# Side-chain substitutions in a minibinder against SdhE

The target is the FAD assembly factor SdhE from a Magnetococcales bacterium. Its site is a helical face with adjoining loops, where hydrophobic side chains lie among charged ones. All structures and binding outcomes here are computed, not measured.

Target sequence: MTDILKKEIQFRGQRRGIKELDMIMGRFIENELNHLNEDELTALRNILLESDLDLLAYFQNEKPLPPHLNADLFIKIKKNYHPSI

Starting minibinder, 66 residues: SKSAQQYKIDAIWEAYLISKKKGKIVSEKDIEKIWNKYFRIAKKAGMPKKESAKEAYQMLLDLLKN

In silico complex, binder last:
Amino acid sequence: MTDILKKEIQFRGQRRGIKELDMIMGRFIENELNHLNEDELTALRNILLESDLDLLAYFQNEKPLPPHLNADLFIKIKKNYHPSI
Amino acid sequence: SKSAQQYKIDAIWEAYLISKKKGKIVSEKDIEKIWNKYFRIAKKAGMPKKESAKEAYQMLLDLLKN
């Protein structure tokens, strides 16, 4: 079960229609996928099901993150791409 | 509404799961070739890009459910 969920996440995360999202999701998956528990993997899948335009708007703070998306995981994705001290 | 890229990705993943459940080991890459063929046929028939992707999605799923 976890292996197929990870495969779906890798498949969806590496096939975005916007290059920046490809890089954001690809970097996060490369660095963190094997450190996520099943609940976090499910939450990541839910984020990856969002459209490219919506995701980009969330990352650019042009739209608020909707309540059905895991905010802690979204923050982790942002930090992995743009780490700050 | 889904974009053409979303129809493509959803179609390939669903087809992969159907094939796996039926015991056929078919790669996502091979499934993508079939989707691309259907997409190209629909586009040559004059369908806009998004509608061609939706048609290819349906054709791929129909192929594997039969």

The binder has three helices, and helix 1 makes most of the starting interface. Its W13 lies against target I4, K7, E8 and F11, with I9 and I12 also meeting target F11. Binder Q5 hydrogen-bonds to the backbone of target R15, and binder D10 pairs with target R12. From helix 2, E28 forms a salt bridge with target K7.

## Trial 1: I to V at position 9, K to L at 20, L to Y at 63

Here the three substitutions raise predicted binding, and the variant becomes the incumbent, the design on which further trials build. The smaller V9 still meets target F11 and R15, L20 only grazes target I4, where lysine rested, and position 63 stays off the interface. Binder E32 also gains a salt bridge with target R15. That may explain the improvement, though no single substitution can take the credit.

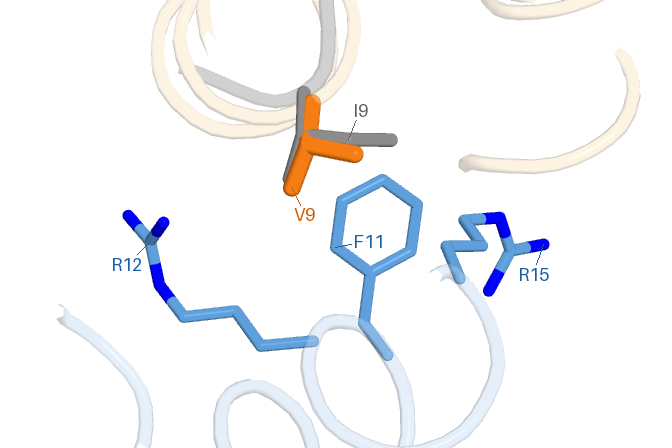
I to V at position 9 beside target F11, R12 and R15, with the old side chain gray, the new one orange and target residues blue. The close-ups each come from a single predicted structure, whose polar contacts are dashed; the text follows the consensus of the predictions, so the two can differ.

## Trial 2: Q to K at position 5, W to Y at 13

If the binder takes on this pair, its engagement is predicted to be severely impaired, so both are dropped. No reliable pose emerges. Tyrosine may cover too little of the target surface under tryptophan, and lysine would bring positive charge near target R15, whose backbone glutamine engaged.

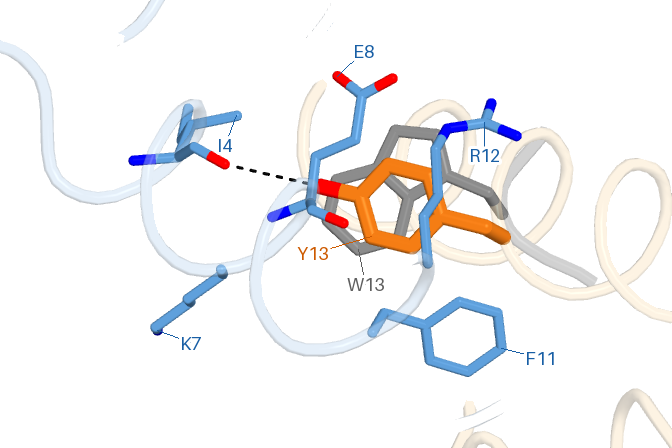
W to Y at position 13, with target I4, K7, E8 and F11.

## Trial 3: Q to N at position 6, E to M at 28

Applied to the incumbent, these substitutions disfavor modelled binding and are not kept. The shorter binder N6 no longer reaches target S51. Binder M28 lies against target K7 and F11 but gives up the salt bridge. Either loss could contribute.

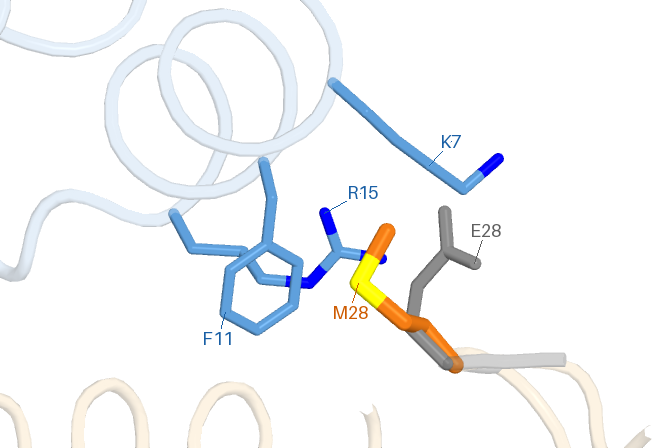
E to M at position 28, with target K7, F11 and R15.

## Trial 4: Q to N at position 5, E to L at 28

Here computed binding rises, and both substitutions carry forward. Binder N5 keeps the hydrogen bond to the target R15 backbone and the contact with target G17. Binder L28 trades the salt bridge for packing against target K7, while still touching target F11. Leucine plausibly suits the nonpolar surface made by a phenyl ring and a lysine's hydrocarbon stem, although its effect is not isolated.

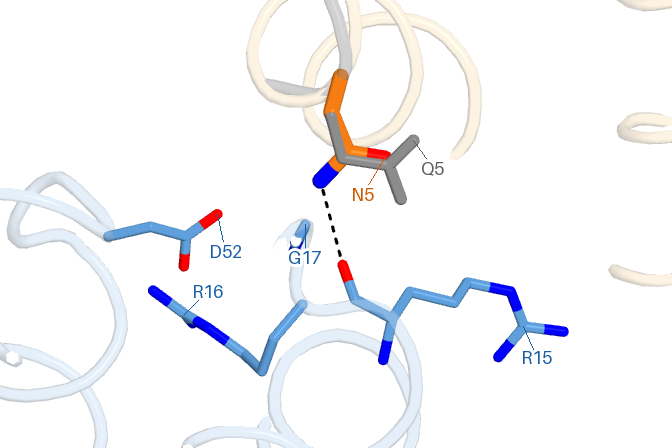
Q to N at position 5, with target R15, R16, G17 and D52.

## Trial 5: K to R at position 43, L to V at 64

With these substitutions, engagement is expected to be enhanced, and both join the incumbent. Neither position, in binder helices 2 and 3 respectively, touches the target consistently before or after, so the contacts do not explain the gain.

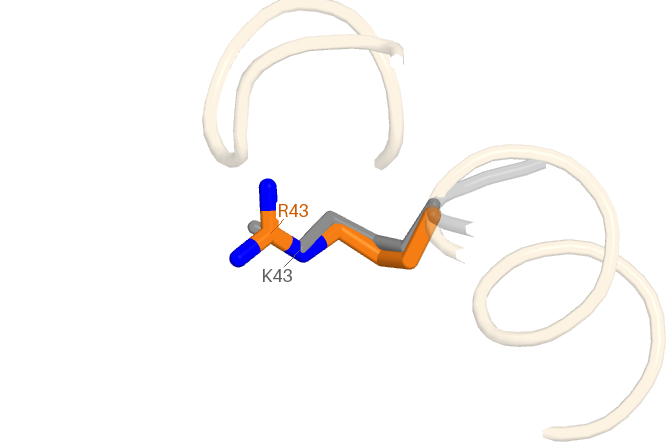
K to R at position 43, with no target residue near enough to draw.

## Trial 6: L to E at position 28, L to I at 61

Applied to the incumbent, this pair disfavors predicted binding and is set aside. Binder E28 recovers its salt bridge with target K7, while position 61 stays off the interface. An exposed ion pair may not repay the cost of stripping water from a carboxylate beside target F11.

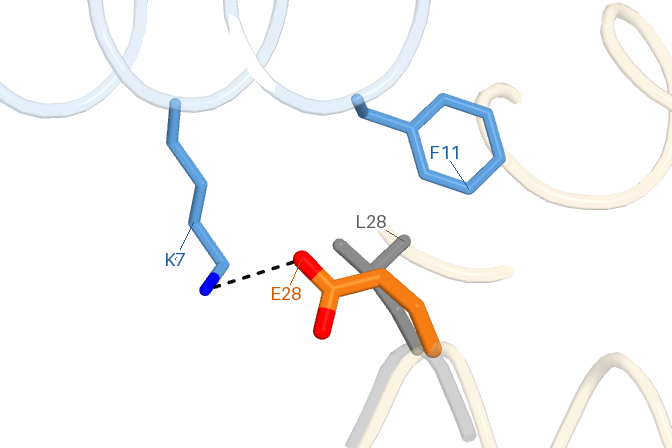
L to E at position 28, with target K7 and F11.

## Trial 7: L to E at position 28, I to A at 31, E to D at 32

Here modelled binding falls sharply, and the incumbent stands. Binder E28 pairs with target K7 but leaves target F11. Binder D32, one methylene shorter than glutamate, loses the bridge to target R15. Position 31 has no stable target contact either way, though alanine might loosen the binder's own packing.

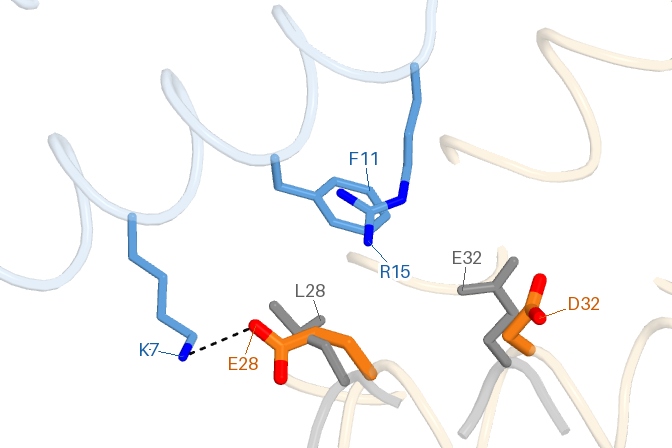
L to E at position 28 and E to D at 32, with target K7, F11 and R15.

## Trial 8: L to E at position 28, I to V at 34, M to K at 47

If the binder adopts these three, engagement is predicted to suffer, so none is kept. Binder E28 again swaps packing against target K7 for a salt bridge, and binder W13 loses a hydrogen bond to target E8. Positions 34 and 47 make no lasting target contact, so any effect of theirs is probably indirect.

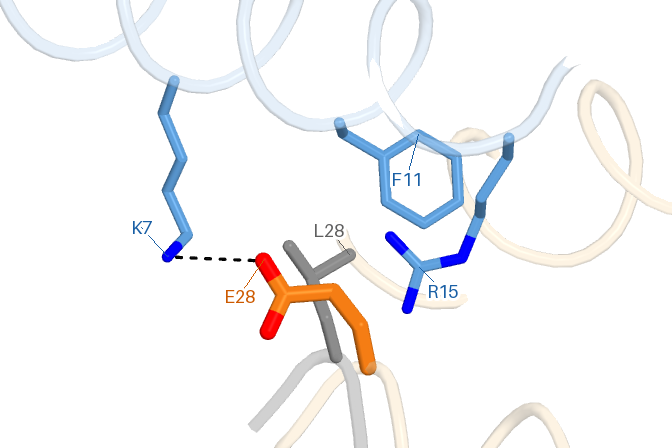
L to E at position 28 beside target K7, F11 and R15.

## Trial 9: K to L at position 22, L to E at 28, N to L at 36

Introduced into the incumbent, this set disfavors computed binding and is discarded. Neither new leucine engages the target. Binder E28 bridges to target K7 and still touches target F11, which again suggests that this surface prefers leucine's nonpolar contact.

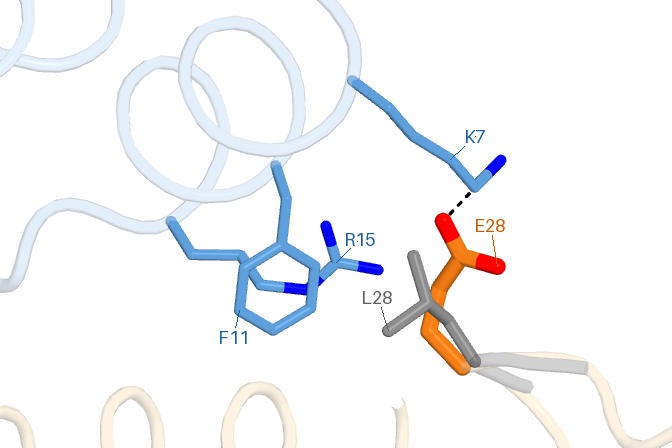
L to E at position 28, shown with target K7, F11 and R15.

## Trial 10: K to L at position 22, I to E at 25, L to E at 28

Here predicted binding drops, leaving the incumbent in place. Binder position 22 and loop position 25 remain outside the interface. The visible change is once more the E28 salt bridge to target K7 in place of leucine packing.

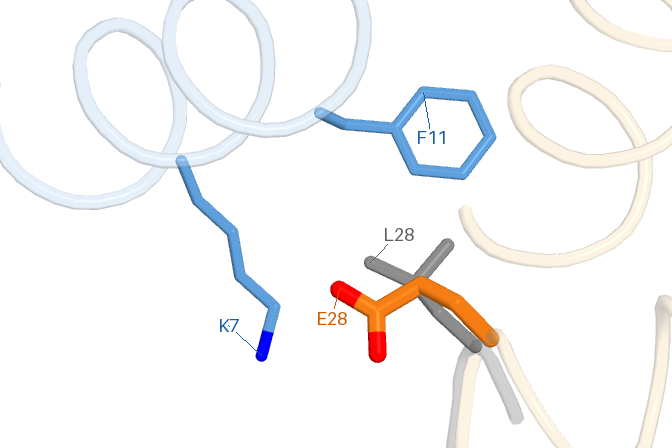
L to E at position 28 beside target K7 and F11.

## Trial 11: V to I at position 9, E to K at 32, L to Y at 60

With these substitutions, engagement is expected to be greatly impaired, and none carries forward. Binder K32 loses the salt bridge to target R15 and may repel that arginine. Binder I9 keeps target F11 but loses R15, and the hydrogen bond from binder N5 shifts from the target R15 backbone to that of R16. Position 60 stays off the interface. Letting go of target R15 is the likeliest cause.

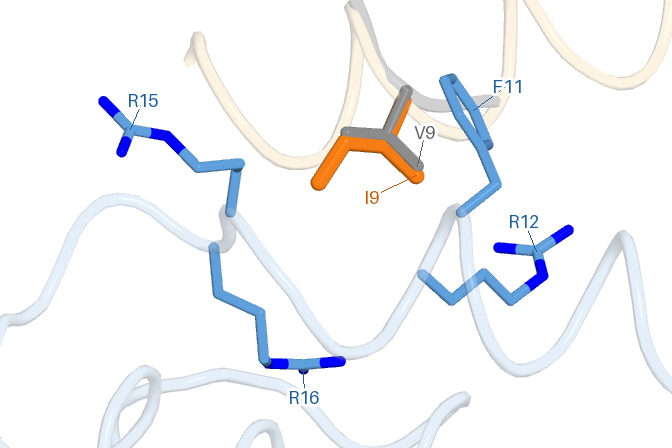
V to I at position 9, with target F11, R12, R15 and R16.

## Trial 12: L to E at position 28, I to A at 31

Applied to the incumbent, this pair disfavors modelled binding and is dropped. Binder E28 touches target F11 without bridging to K7. Although position 31 has no steady target partner, binder E32 loses its bridge to target R15. Trial 7 differs only by having D32 and fares worse still, which argues for glutamate there, though the bridge, absent in both, cannot explain the gap.

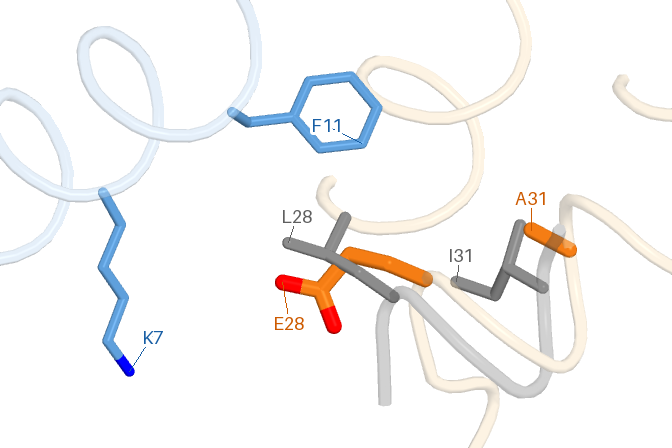
L to E at position 28 and I to A at 31, with target K7 and F11.

## Trial 13: N to T at position 5, V to Q at 9, W to Y at 13

Here computed binding drops steeply, and the incumbent stays. The complex cannot be placed with confidence, so the new contacts are unknown. Threonine may miss the target R15 backbone, and glutamine puts a polar group beside target F11. Tyrosine at 13 is shared with trial 2, making it a suspect without proving the case.

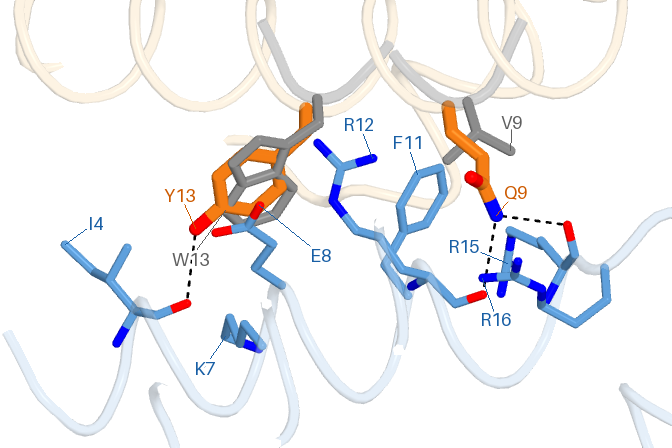
W to Y at position 13 and V to Q at 9, with target residues including I4, K7, E8, F11 and R15.

## Trial 14: L to E at position 28, E to I at 55

If the binder takes on this pair, its engagement is predicted to weaken, so neither is retained. Position 55 in helix 3 does not engage the target, and binder E28 restores the bridge to target K7. The same decline with such varied companions points to the loss of L28.

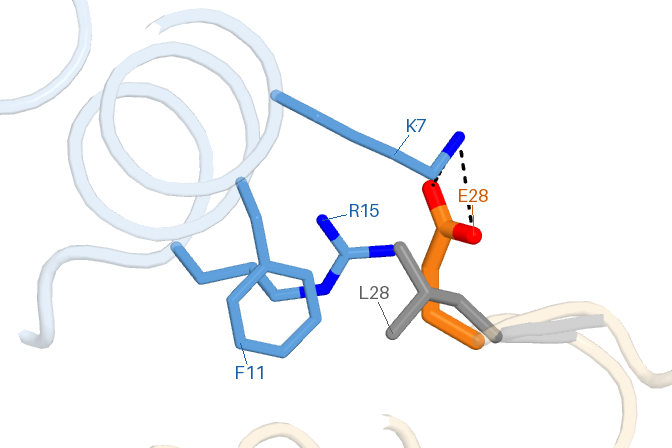
L to E at position 28 near target K7, F11 and R15.

## Trial 15: Y to T at position 16, E to V at 32

Applied to the incumbent, these substitutions strongly disfavor predicted binding and are rejected. There is no trustworthy pose to inspect. Threonine is probably too short to replace tyrosine against target K7, and valine cannot form glutamate's salt bridge with target R15. Both are also beta-branched, which helices tend to tolerate less well.

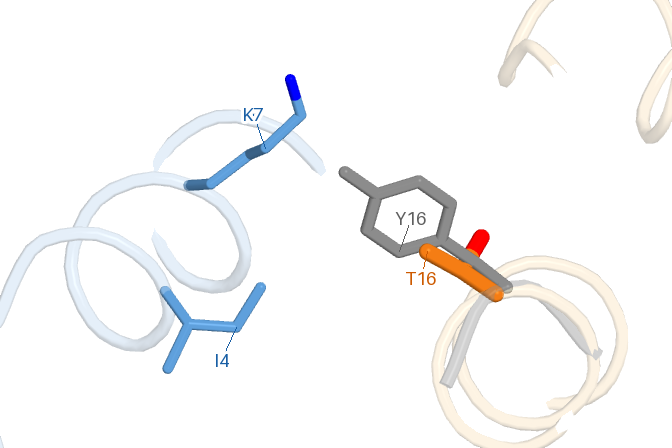
Y to T at position 16, laid onto the incumbent's pose, with target I4 and K7.

## Trial 16: D to Y at position 10, Y to W at 16

Here modelled binding is much lower, and the incumbent holds. The variant's placement is uncertain. Tyrosine removes the charge that paired with target R12, and tryptophan may be too bulky beside target K7, but the two effects cannot be separated.

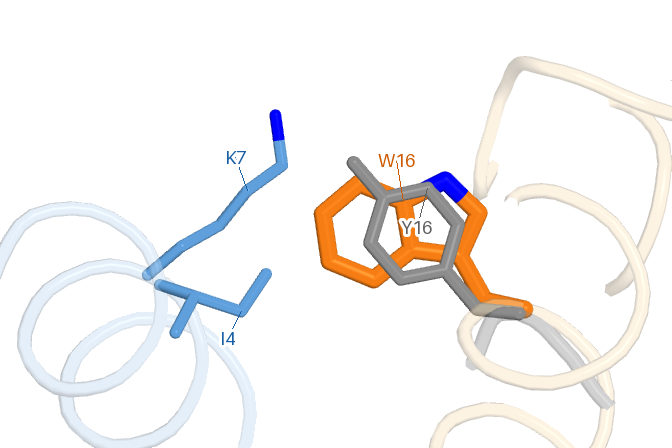
Y to W at position 16, overlaid on the incumbent's pose, with target I4 and K7.

## Trial 17: L to F at positions 17 and 28

With both phenylalanines, engagement is expected to be badly impaired, and neither is kept. No dependable pose results. Binder L17 rests against target I4, and binder L28 against target K7 and F11. Larger, rigid rings may crowd either spot, so hydrophobicity alone seems insufficient.

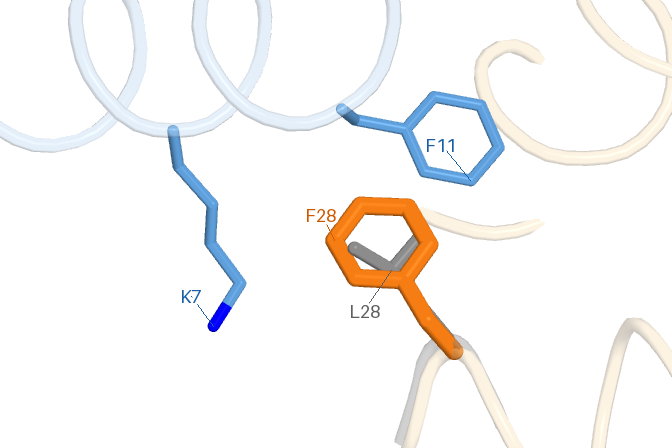
L to F at position 28, laid onto the incumbent's pose, with target K7 and F11.

## The final design and what SdhE asks of a binder

The best design is that of trial 5, which also carries the substitutions from trials 1 and 4. It is predicted to bind far better than the start, with a confidently modelled interface.

Final sequence: SKSANQYKVDAIWEAYLISLKKGKIVSLKDIEKIWNKYFRIARKAGMPKKESAKEAYQMLLDYVKN

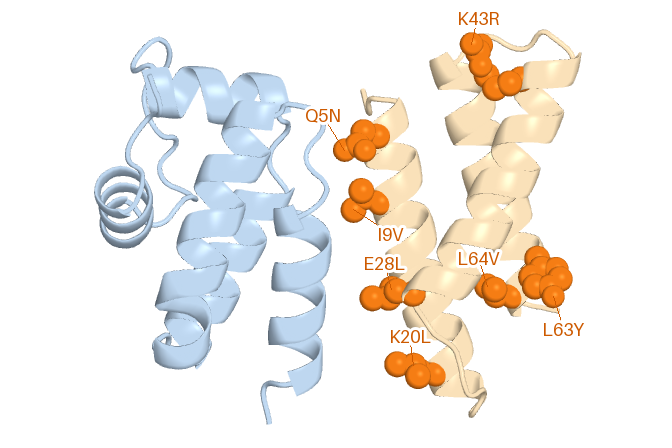
The final complex, with the target pale blue, the binder pale orange and side chains that differ from the start as orange spheres.

The predictions favor a nonpolar patch over target I4, K7 and F11, built from aromatic W13 and Y16 and aliphatic V9, I12, L17 and L28 on the binder. Around it they favor polar anchors: acidic D10 and E32 facing target R12 and R15, an amide at position 5 for the target R15 backbone, and Q6 reaching target S51.

They disfavor glutamate at binder position 28 despite its salt bridge, along with variants that shorten, remove or reverse the acid at 32, replace D10, shrink W13, resize Y16 or enlarge the interface leucines to phenylalanine. Because every trial combines substitutions, these preferences are inferences, best supported for leucine at 28 and glutamate at 32.